Design review of a nanobody against Psychrobacter TerB

The target is tellurite resistance protein TerB from Psychrobacter, possibly a single domain of it: MDLNKLMQMAIEHQQQQEASKLQHNATFELLALTFIRTVPPVQREQELSLSMKEVIDNAGYLDDEQEEIFLELMGNAKNIVIDMAITMETSR

The starting nanobody is: EVQLVESGGGLVQPGGSLTLSCAASGFTSSPRYTAWYRQAPGKKRELVAFILGSGSTFYMDSVKGRFTISRDNAKNSVYLQMNSLRAEDTAVYYCAAKYEGSRSKSWGQGTLVTVSS

Backbone model:
């Protein structure tokens, strides 16, 4: 399962909820963070770029608050990829 | 209303360099992102590179290592530095920006880049 499918599932889940916007956005944020952590560190930058491409190419697919959350999280996730790869080497 | 105007396109030899500019006019806040797209004759418009409001930059594989996107907030402008140009880079280049509250991107009219001997 790739990042695009998981993001589509997260978007669909959020669209089905009619709870407060705060709870709705927190659920979306948790799903996005969980997906980022499942992508192998060596592939993370490429997978993040492809997922961001989908959102950028399809403006309006996410609502205004979802878009802000998604772009901020994925942009930030790019910045931390290297640290996780170093940590995994110590288990040998 | 935001208006975007690209400039800097032209004819260049393979291996050459060009700098494209995208100037925004009409008062707005900073965009959530600004992206460069390109469209070669008979092909679909494709994303090339983008810069987020935070300053984070991203590149498609076809241009990574050759193109650099940057922003000058004082001039409300975004730039695309294109190095090591190839014939495949020949296209009309468009900038697009997405602003808070809008459901669609704002687009420029494009600037032609031709890479030919």
């Amino acid at each position: 399962m790739d990042l695009n499918k998981l993001m589509q599932m997260a978007i669909e889940h959020q669209q089905q909820q009619e709870a407060s916007k705060l709870q709705h956005n927190a659920t979306f944020e948790l799903l996005a963070l969980t997906f980022i952590r499942t992508v192998p560190p060596v592939q993370r930058e490429q997978e993040l770029s492809l997922s961001m491409k989908e959102v950028i190419d399809n403006a309006g697919y996410l609502d205004d608050e979802q878009e802000e959350i998604f772009l901020e999280l994925m942009g930030n996730a790019k910045n931390i990829v290297i640290d996780m790869a170093i940590t995994m080497e110590t288990s040998r | 209303e935001v208006q975007l105007v690209e400039s800097g396109g032209g004819l260049v030899q393979p291996g050459g360099s060009l700098t494209l500019s995208c100037a925004a006019s009409g008062f707005t806040s900073s965009p959530r992102y600004t992206a460069w797209y390109r469209q070669a004759p008979g092909k679909k418009r494709e994303l090339v590179a983008f810069i987020l409001g935070s300053g984070s930059t991203f590149y498609m594989d076809s241009v990574k290592g050759r193109f650099t996107i940057s922003r000058d907030n004082a001039k409300n402008s975004v730039y695309l530095q294109m190095n090591s140009l190839r014939a495949e880079d020949t296209a009309v280049y468009y900038c697009a920006a997405k602003y808070e509250g809008s459901r669609s991107k704002s687009w420029g009219q494009g600037t032609l880049v031709t890479v030919s001997s």

The site is a largely helical surface where target M52, I56 and L71 form a hydrophobic patch, accompanied by acidic D64, E67 and E68 and basic K53 and K78. Binder Y33, L47, F50, L52 and F58 initially cover the patch, while CDR1 and CDR3 meet the acids.

Numbering is sequential along each chain rather than by an antibody scheme, and all substitutions are in the binder. Every structure and outcome here is computed, and none comes from measurement.

Trial 1. If the binder takes A to Y at position 35 and G to Y at position 101, its complex is predicted to form far less readily. Originally, A35 grazes target I56 and the G101 backbone hydrogen-bonds to target D64. The variant has no reliable pose, perhaps because one or both positions lack room for a ring. The starting design stays.

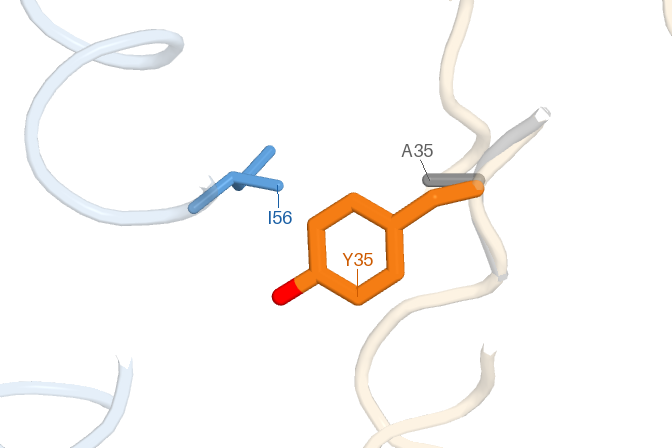
A to Y at position 35 near target I56, overlaid on the earlier pose, with the old side chain gray, the new orange and the target blue. Here and below, any dashes link polar atoms that lie close in one sampled model; the discussion ignores those that don't recur across predictions.

Trial 2. For R to K at position 32 and E to R at position 100, the predicted outcome is a gain of affinity. K32 keeps salt bridges to target D64 and E67 but gives up the one to E68. R100 now pairs with target E68, whereas E100 places a negative charge beside target D64. Replacing repulsion with attraction is a plausible explanation, though neither substitution is isolated. Both carry forward.

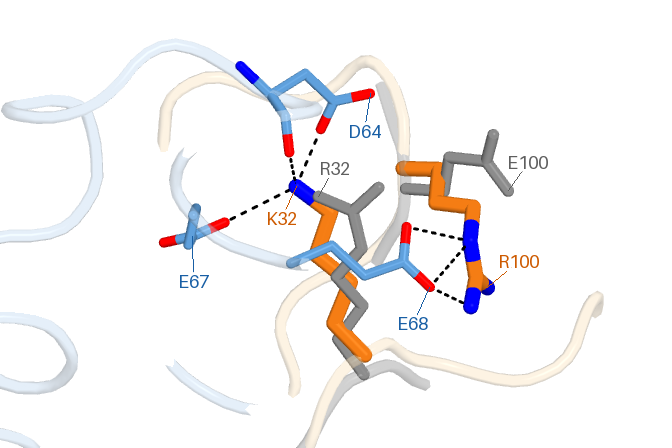
R to K at position 32 and E to R at position 100, with target D64, E67 and E68.

Trial 3. Following S to V at position 56, F to R at position 58 and K to E at position 98, predicted affinity falls steeply. No dependable pose emerges. Valine cannot supply serine's hydrogen bond to target N79, arginine may repel target K78, and glutamate would face target E67, formerly a salt-bridge partner. All three are dropped.

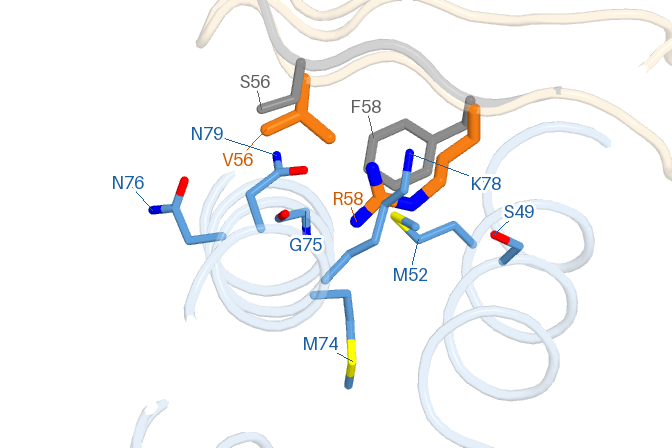
F to R at position 58 and S to V at position 56, overlaid on the earlier pose near target M52, K78 and N79.

Trial 4. With P to I at position 31, S to T at position 56 and R to E at position 100, modelled binding comes out weaker than for the best design so far. Position 31 makes no lasting contact either way. T56 loses the hydrogen bond to target N79, and E100 trades a salt bridge for likely repulsion from target D64 and E68. None is kept.

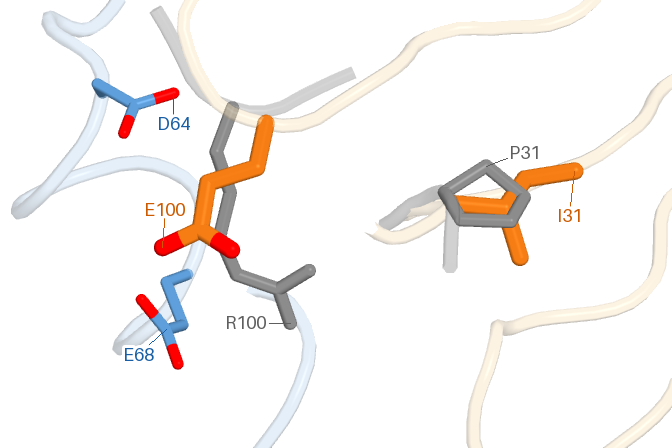
R to E at position 100 and P to I at position 31, with target D64 and E68.

Trial 5. Given F to E at position 58, K to F at position 98 and R to H at position 100, the complex is expected to form much less readily. The variant cannot be placed with confidence and is discarded. Removing the cations that pair with target E67 and E68 may contribute.

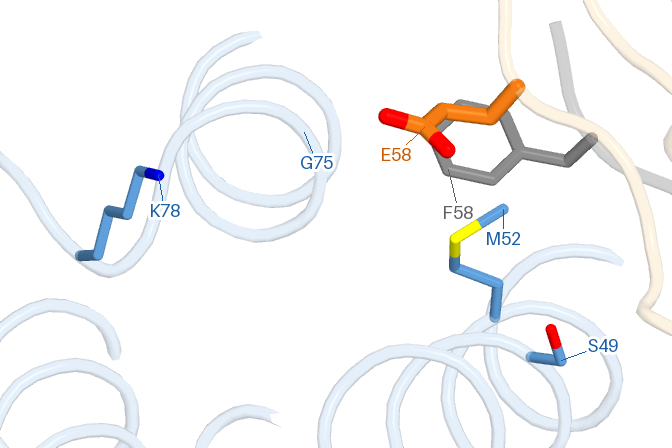
F to E at position 58, with target S49, M52, G75 and K78.

Trial 6. For Y to R at position 33, K to R at position 98 and R to E at position 100, the prediction is a large loss of affinity. The new pose is uncertain, but a charge replaces the ring lying against target I56 and L71, and target E68 loses its positive partner. Either could hurt, and the trial 2 design stands.

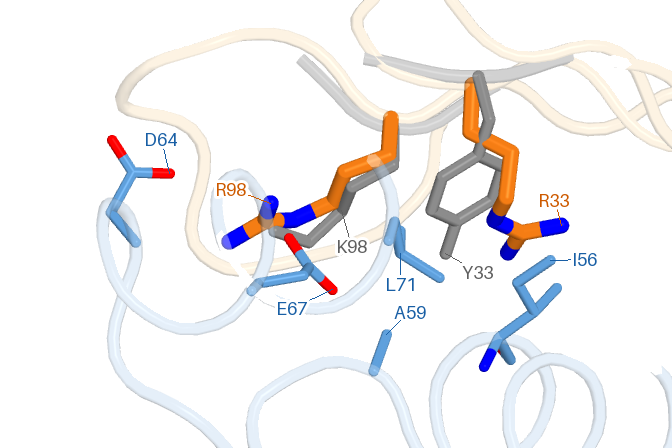
Y to R at position 33 and K to R at position 98, overlaid on the earlier pose near target I56, E67 and L71.

Trial 7. After S to N at position 56, F to D at position 58 and K to R at position 98, computed affinity increases. N56 keeps the hydrogen bond to target N79, adds one to N76 and rests against G75. D58 gives up phenylalanine's packing against target M52 and G75 but hydrogen-bonds to S49. R98 preserves the bridge to target E67. The backbones of binder G53 and Y59 also gain hydrogen bonds to target E72 and K53, respectively. This richer polar network may explain the gain, and all three carry forward.

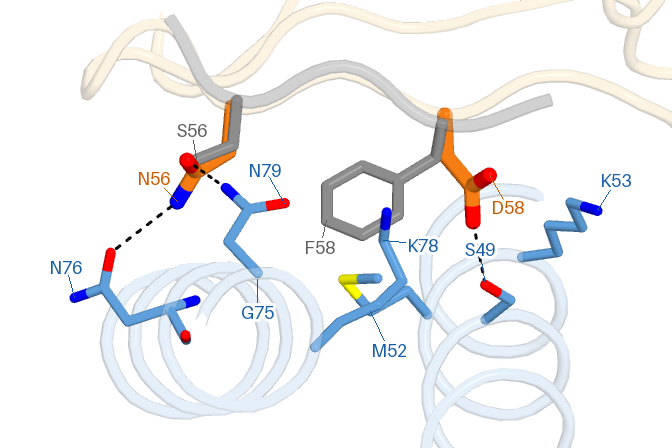
F to D at position 58 and S to N at position 56, with target S49, N76, K78 and N79.

Trial 8. With G to R at position 101 and K to V at position 105, predicted binding comes out far weaker, and both are dropped. No trustworthy pose results. Valine cannot reproduce lysine's hydrogen bond to the target I56 backbone, and arginine may crowd the loop where G101 meets target D64.

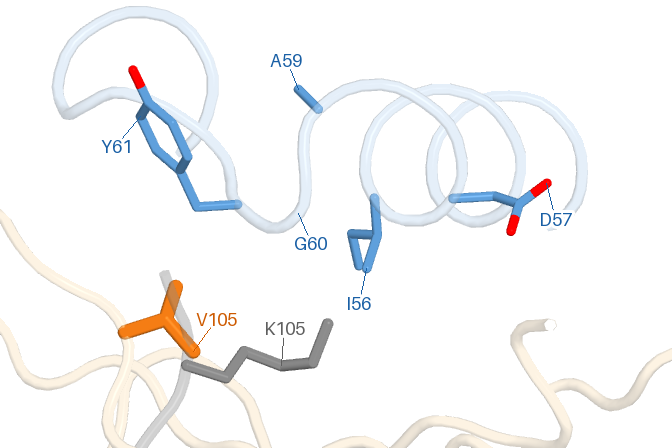
K to V at position 105, with target I56, D57 and A59.

Trial 9. If the binder undergoes K to R at position 32 and N to S at position 56, its complex is predicted to form less readily. R32 bridges target E67 and E68 instead of D64 and E67. S56 loses the hydrogen bonds to target N76 and N79, and binder G53 releases target E72. The thinner CDR2 network may be responsible, and neither reversion is kept.

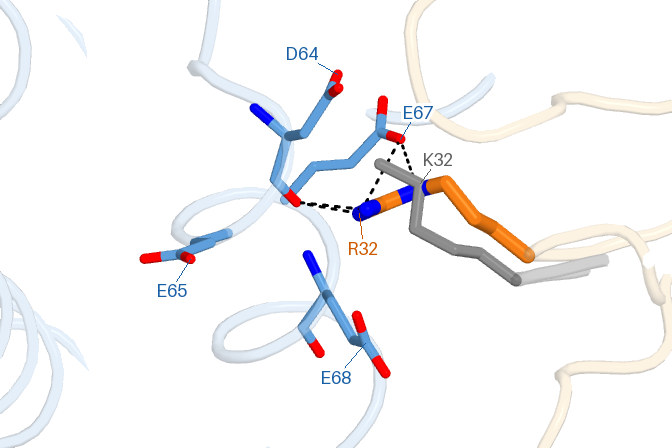
K to R at position 32, with target D64, E67 and E68.

Trial 10. D to E at position 58 and Y to F at position 99 bring a predicted loss of affinity. E58 retains the hydrogen bond to target S49 and even adds a salt bridge to K78, while F99 loses only a glancing contact with target D64. The contacts do not explain this result, and the pair is dropped.

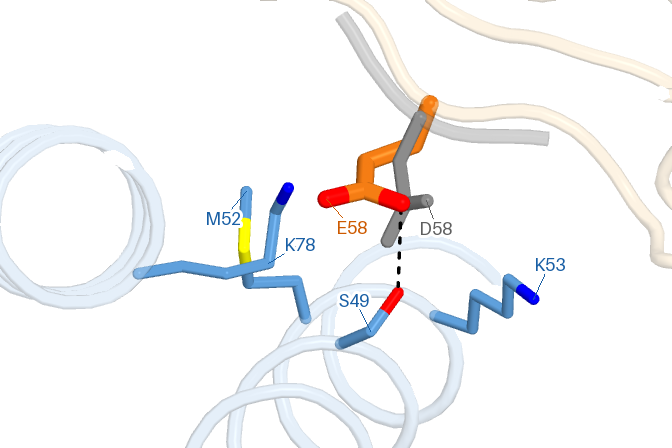
D to E at position 58, with target S49 and K78.

Trial 11. Following Y to V at position 33, L to K at position 52 and S to F at position 104, modelled affinity decreases sharply. Beforehand, Y33 and L52 both lie against target L71, and S104 skims target A59. The variant finds no convincing pose and is set aside. Shrinking one hydrophobic contact residue and charging another probably spoils coverage of the patch.

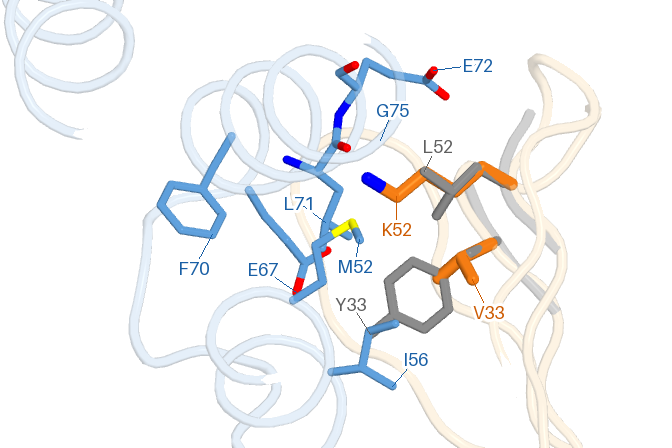
L to K at position 52 and Y to V at position 33, overlaid on the earlier pose near target I56, L71 and E72.

Trial 12. With F to Y at position 50, D to F at position 58 and Y to I at position 99, computed binding is much weaker. Y50 still covers target M52 and I56, and I99 makes no lasting contact. F58 loses the hydrogen bond to target S49, and the backbone bonds from binder G53 and Y59 disappear. Gains elsewhere apparently fail to compensate, so none is retained.

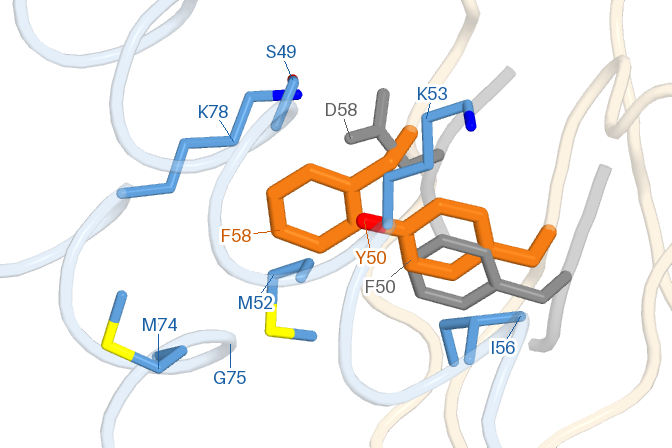
D to F at position 58 and F to Y at position 50, with target S49, M52, I56 and K78.

Trial 13. Given P to V at position 31 and R to E at position 100, the complex is expected to form far less readily. Its pose is unresolved. Since P31 has no stable target contact, reversing the charge opposite target E68 is the likelier cause, although losing proline could reshape CDR1. Both are discarded.

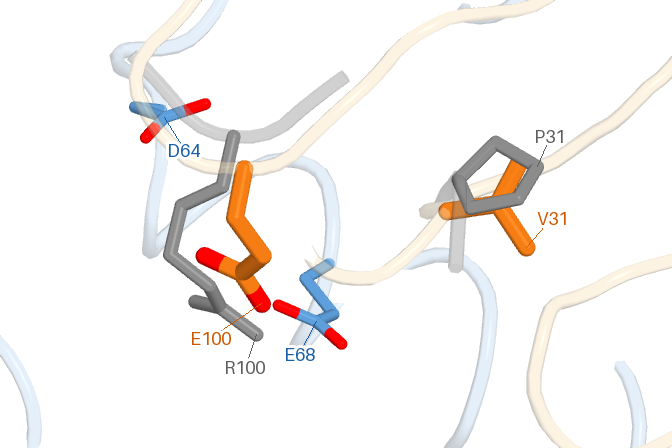
R to E at position 100 and P to V at position 31, overlaid on the earlier pose near target D64 and E68.

Trial 14. For Y to D at position 33 and Y to F at position 59, the predicted outcome is a large loss of affinity, without a reliable pose. Y59 bonds to target K53 through its backbone, which phenylalanine shares. Suspicion therefore falls on D33, an acid replacing a ring against target I56, E67 and L71. Neither is kept.

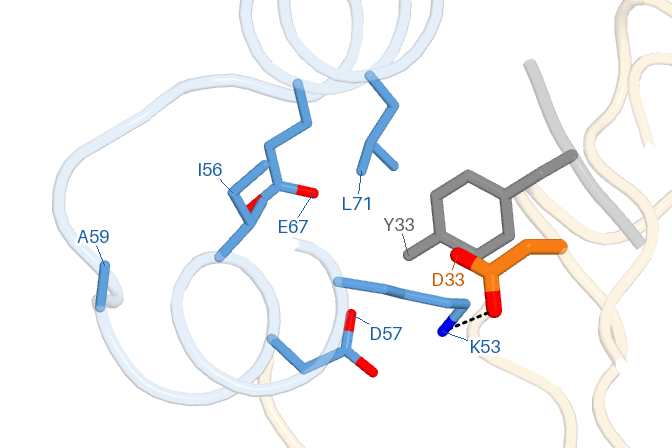
Y to D at position 33, with target I56, E67 and L71.

Trial 15. After L to F at position 52 and R to E at position 100, predicted affinity drops greatly. The variant has no clear placement and is rejected. The salt bridge to target E68 is again impossible, so whether a ring fits where leucine meets target L71 and E72 remains open.

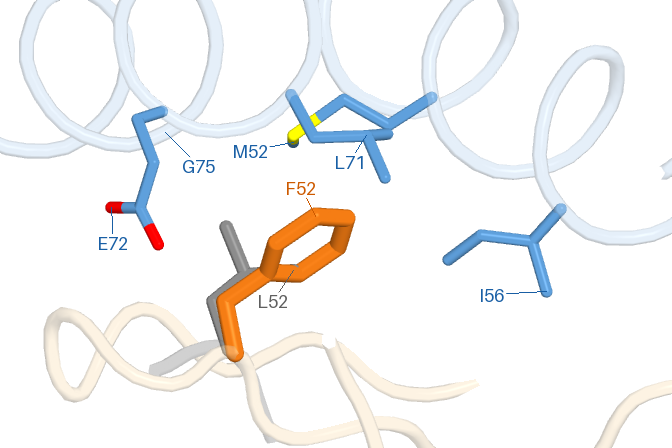
L to F at position 52, overlaid on the earlier pose near target M52, L71 and E72.

Trial 16. With S to V at position 54, G to A at position 101 and R to N at position 103, modelled binding comes out weaker. A101 keeps the backbone bond to target D64, and position 103 remains peripheral. V54 touches target E72, but the hydrogen bonds to it from binder positions 53 and 54 vanish, probably the main cost. The set is dropped.

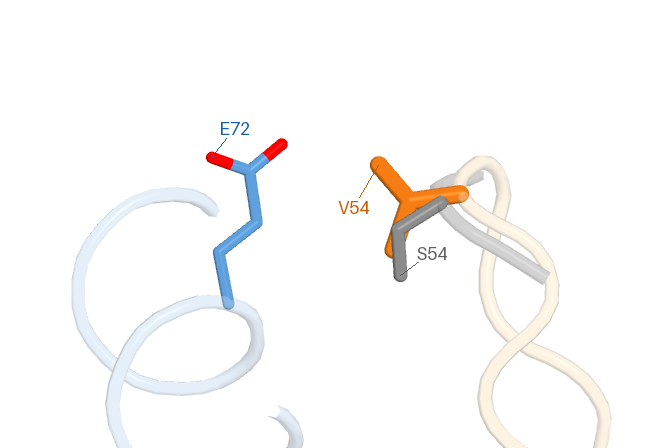
S to V at position 54, with target E72.

Trial 17. If the binder takes G to H at position 53 and R to A at position 98, its complex is predicted to form less readily. H53 loses the backbone bond to target E72, and A98 the bridge to target E67. New contacts from binder R100 and R103 seem insufficient to offset this, and the trial 7 design stands.

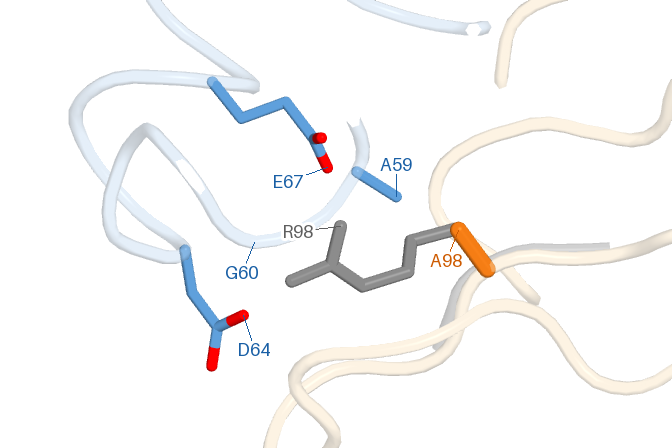
R to A at position 98, with target A59, D64 and E67.

Trial 18. For T to I at position 28 and D to T at position 58, the prediction is a gain of affinity over the best design so far. Position 28 has no persistent contact either way. T58 exchanges a hydrogen bond to target S49 for one to K78 and fits against both. Binder N56 shifts its hydrogen bonds from target N76 and N79 to K78 and the G75 backbone, while binder L52 reaches target M52. A better-seated CDR2 is a reasonable inference, and both substitutions are kept.

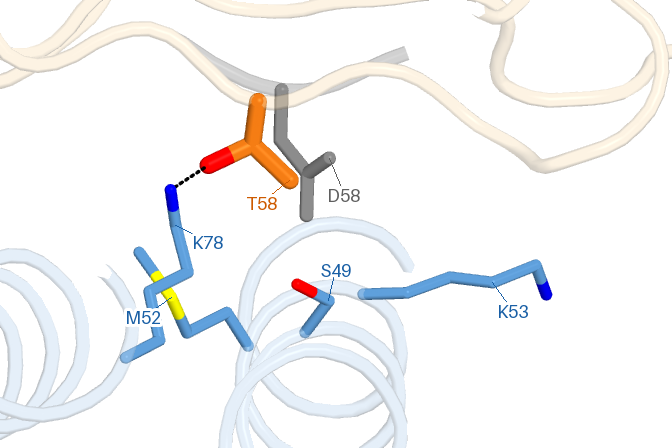
D to T at position 58, with target S49, M52, K53 and K78.

The trial 18 design is the best overall, with a confidently modelled interface and predicted binding far stronger than at the start: EVQLVESGGGLVQPGGSLTLSCAASGFISSPKYTAWYRQAPGKKRELVAFILGSGNTTYMDSVKGRFTISRDNAKNSVYLQMNSLRAEDTAVYYCAARYRGSRSKSWGQGTLVTVSS

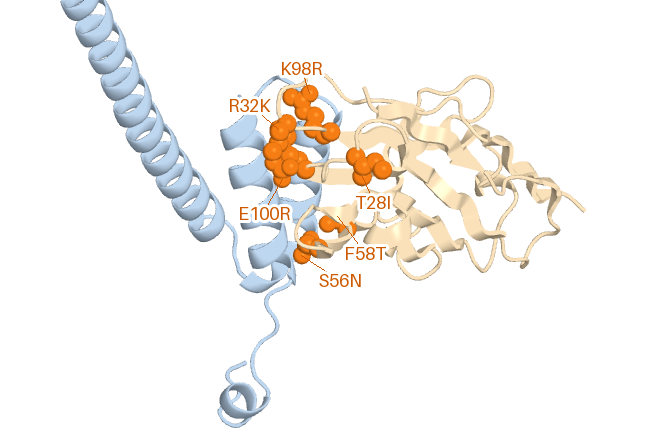
The final complex, with the target pale blue, the binder pale orange and side chains that differ from the start as orange spheres.

The predictions favor a hydrophobic center, with binder Y33, L47, F50 and L52 covering target M52, I56 and L71. Opposite target D64, E67 and E68, they favor positive side chains, here binder K32, R98 and R100. In CDR2 they favor compact hydrogen-bonding residues: G53 and S54 for target E72, and N56 and T58 around target K78. Binder Y37, K64 and K105 add polar links to target D57, E45 and the I56 backbone, respectively.

Because no substitution is tried alone, these preferences remain inferences. The predictions argue most consistently against an acid at binder position 100 and against replacing the ring at position 33 with a small or charged side chain. They also discourage bulk at position 101, removing the positive charge at position 98, and giving up the hydrogen bonds between CDR2 and target E72.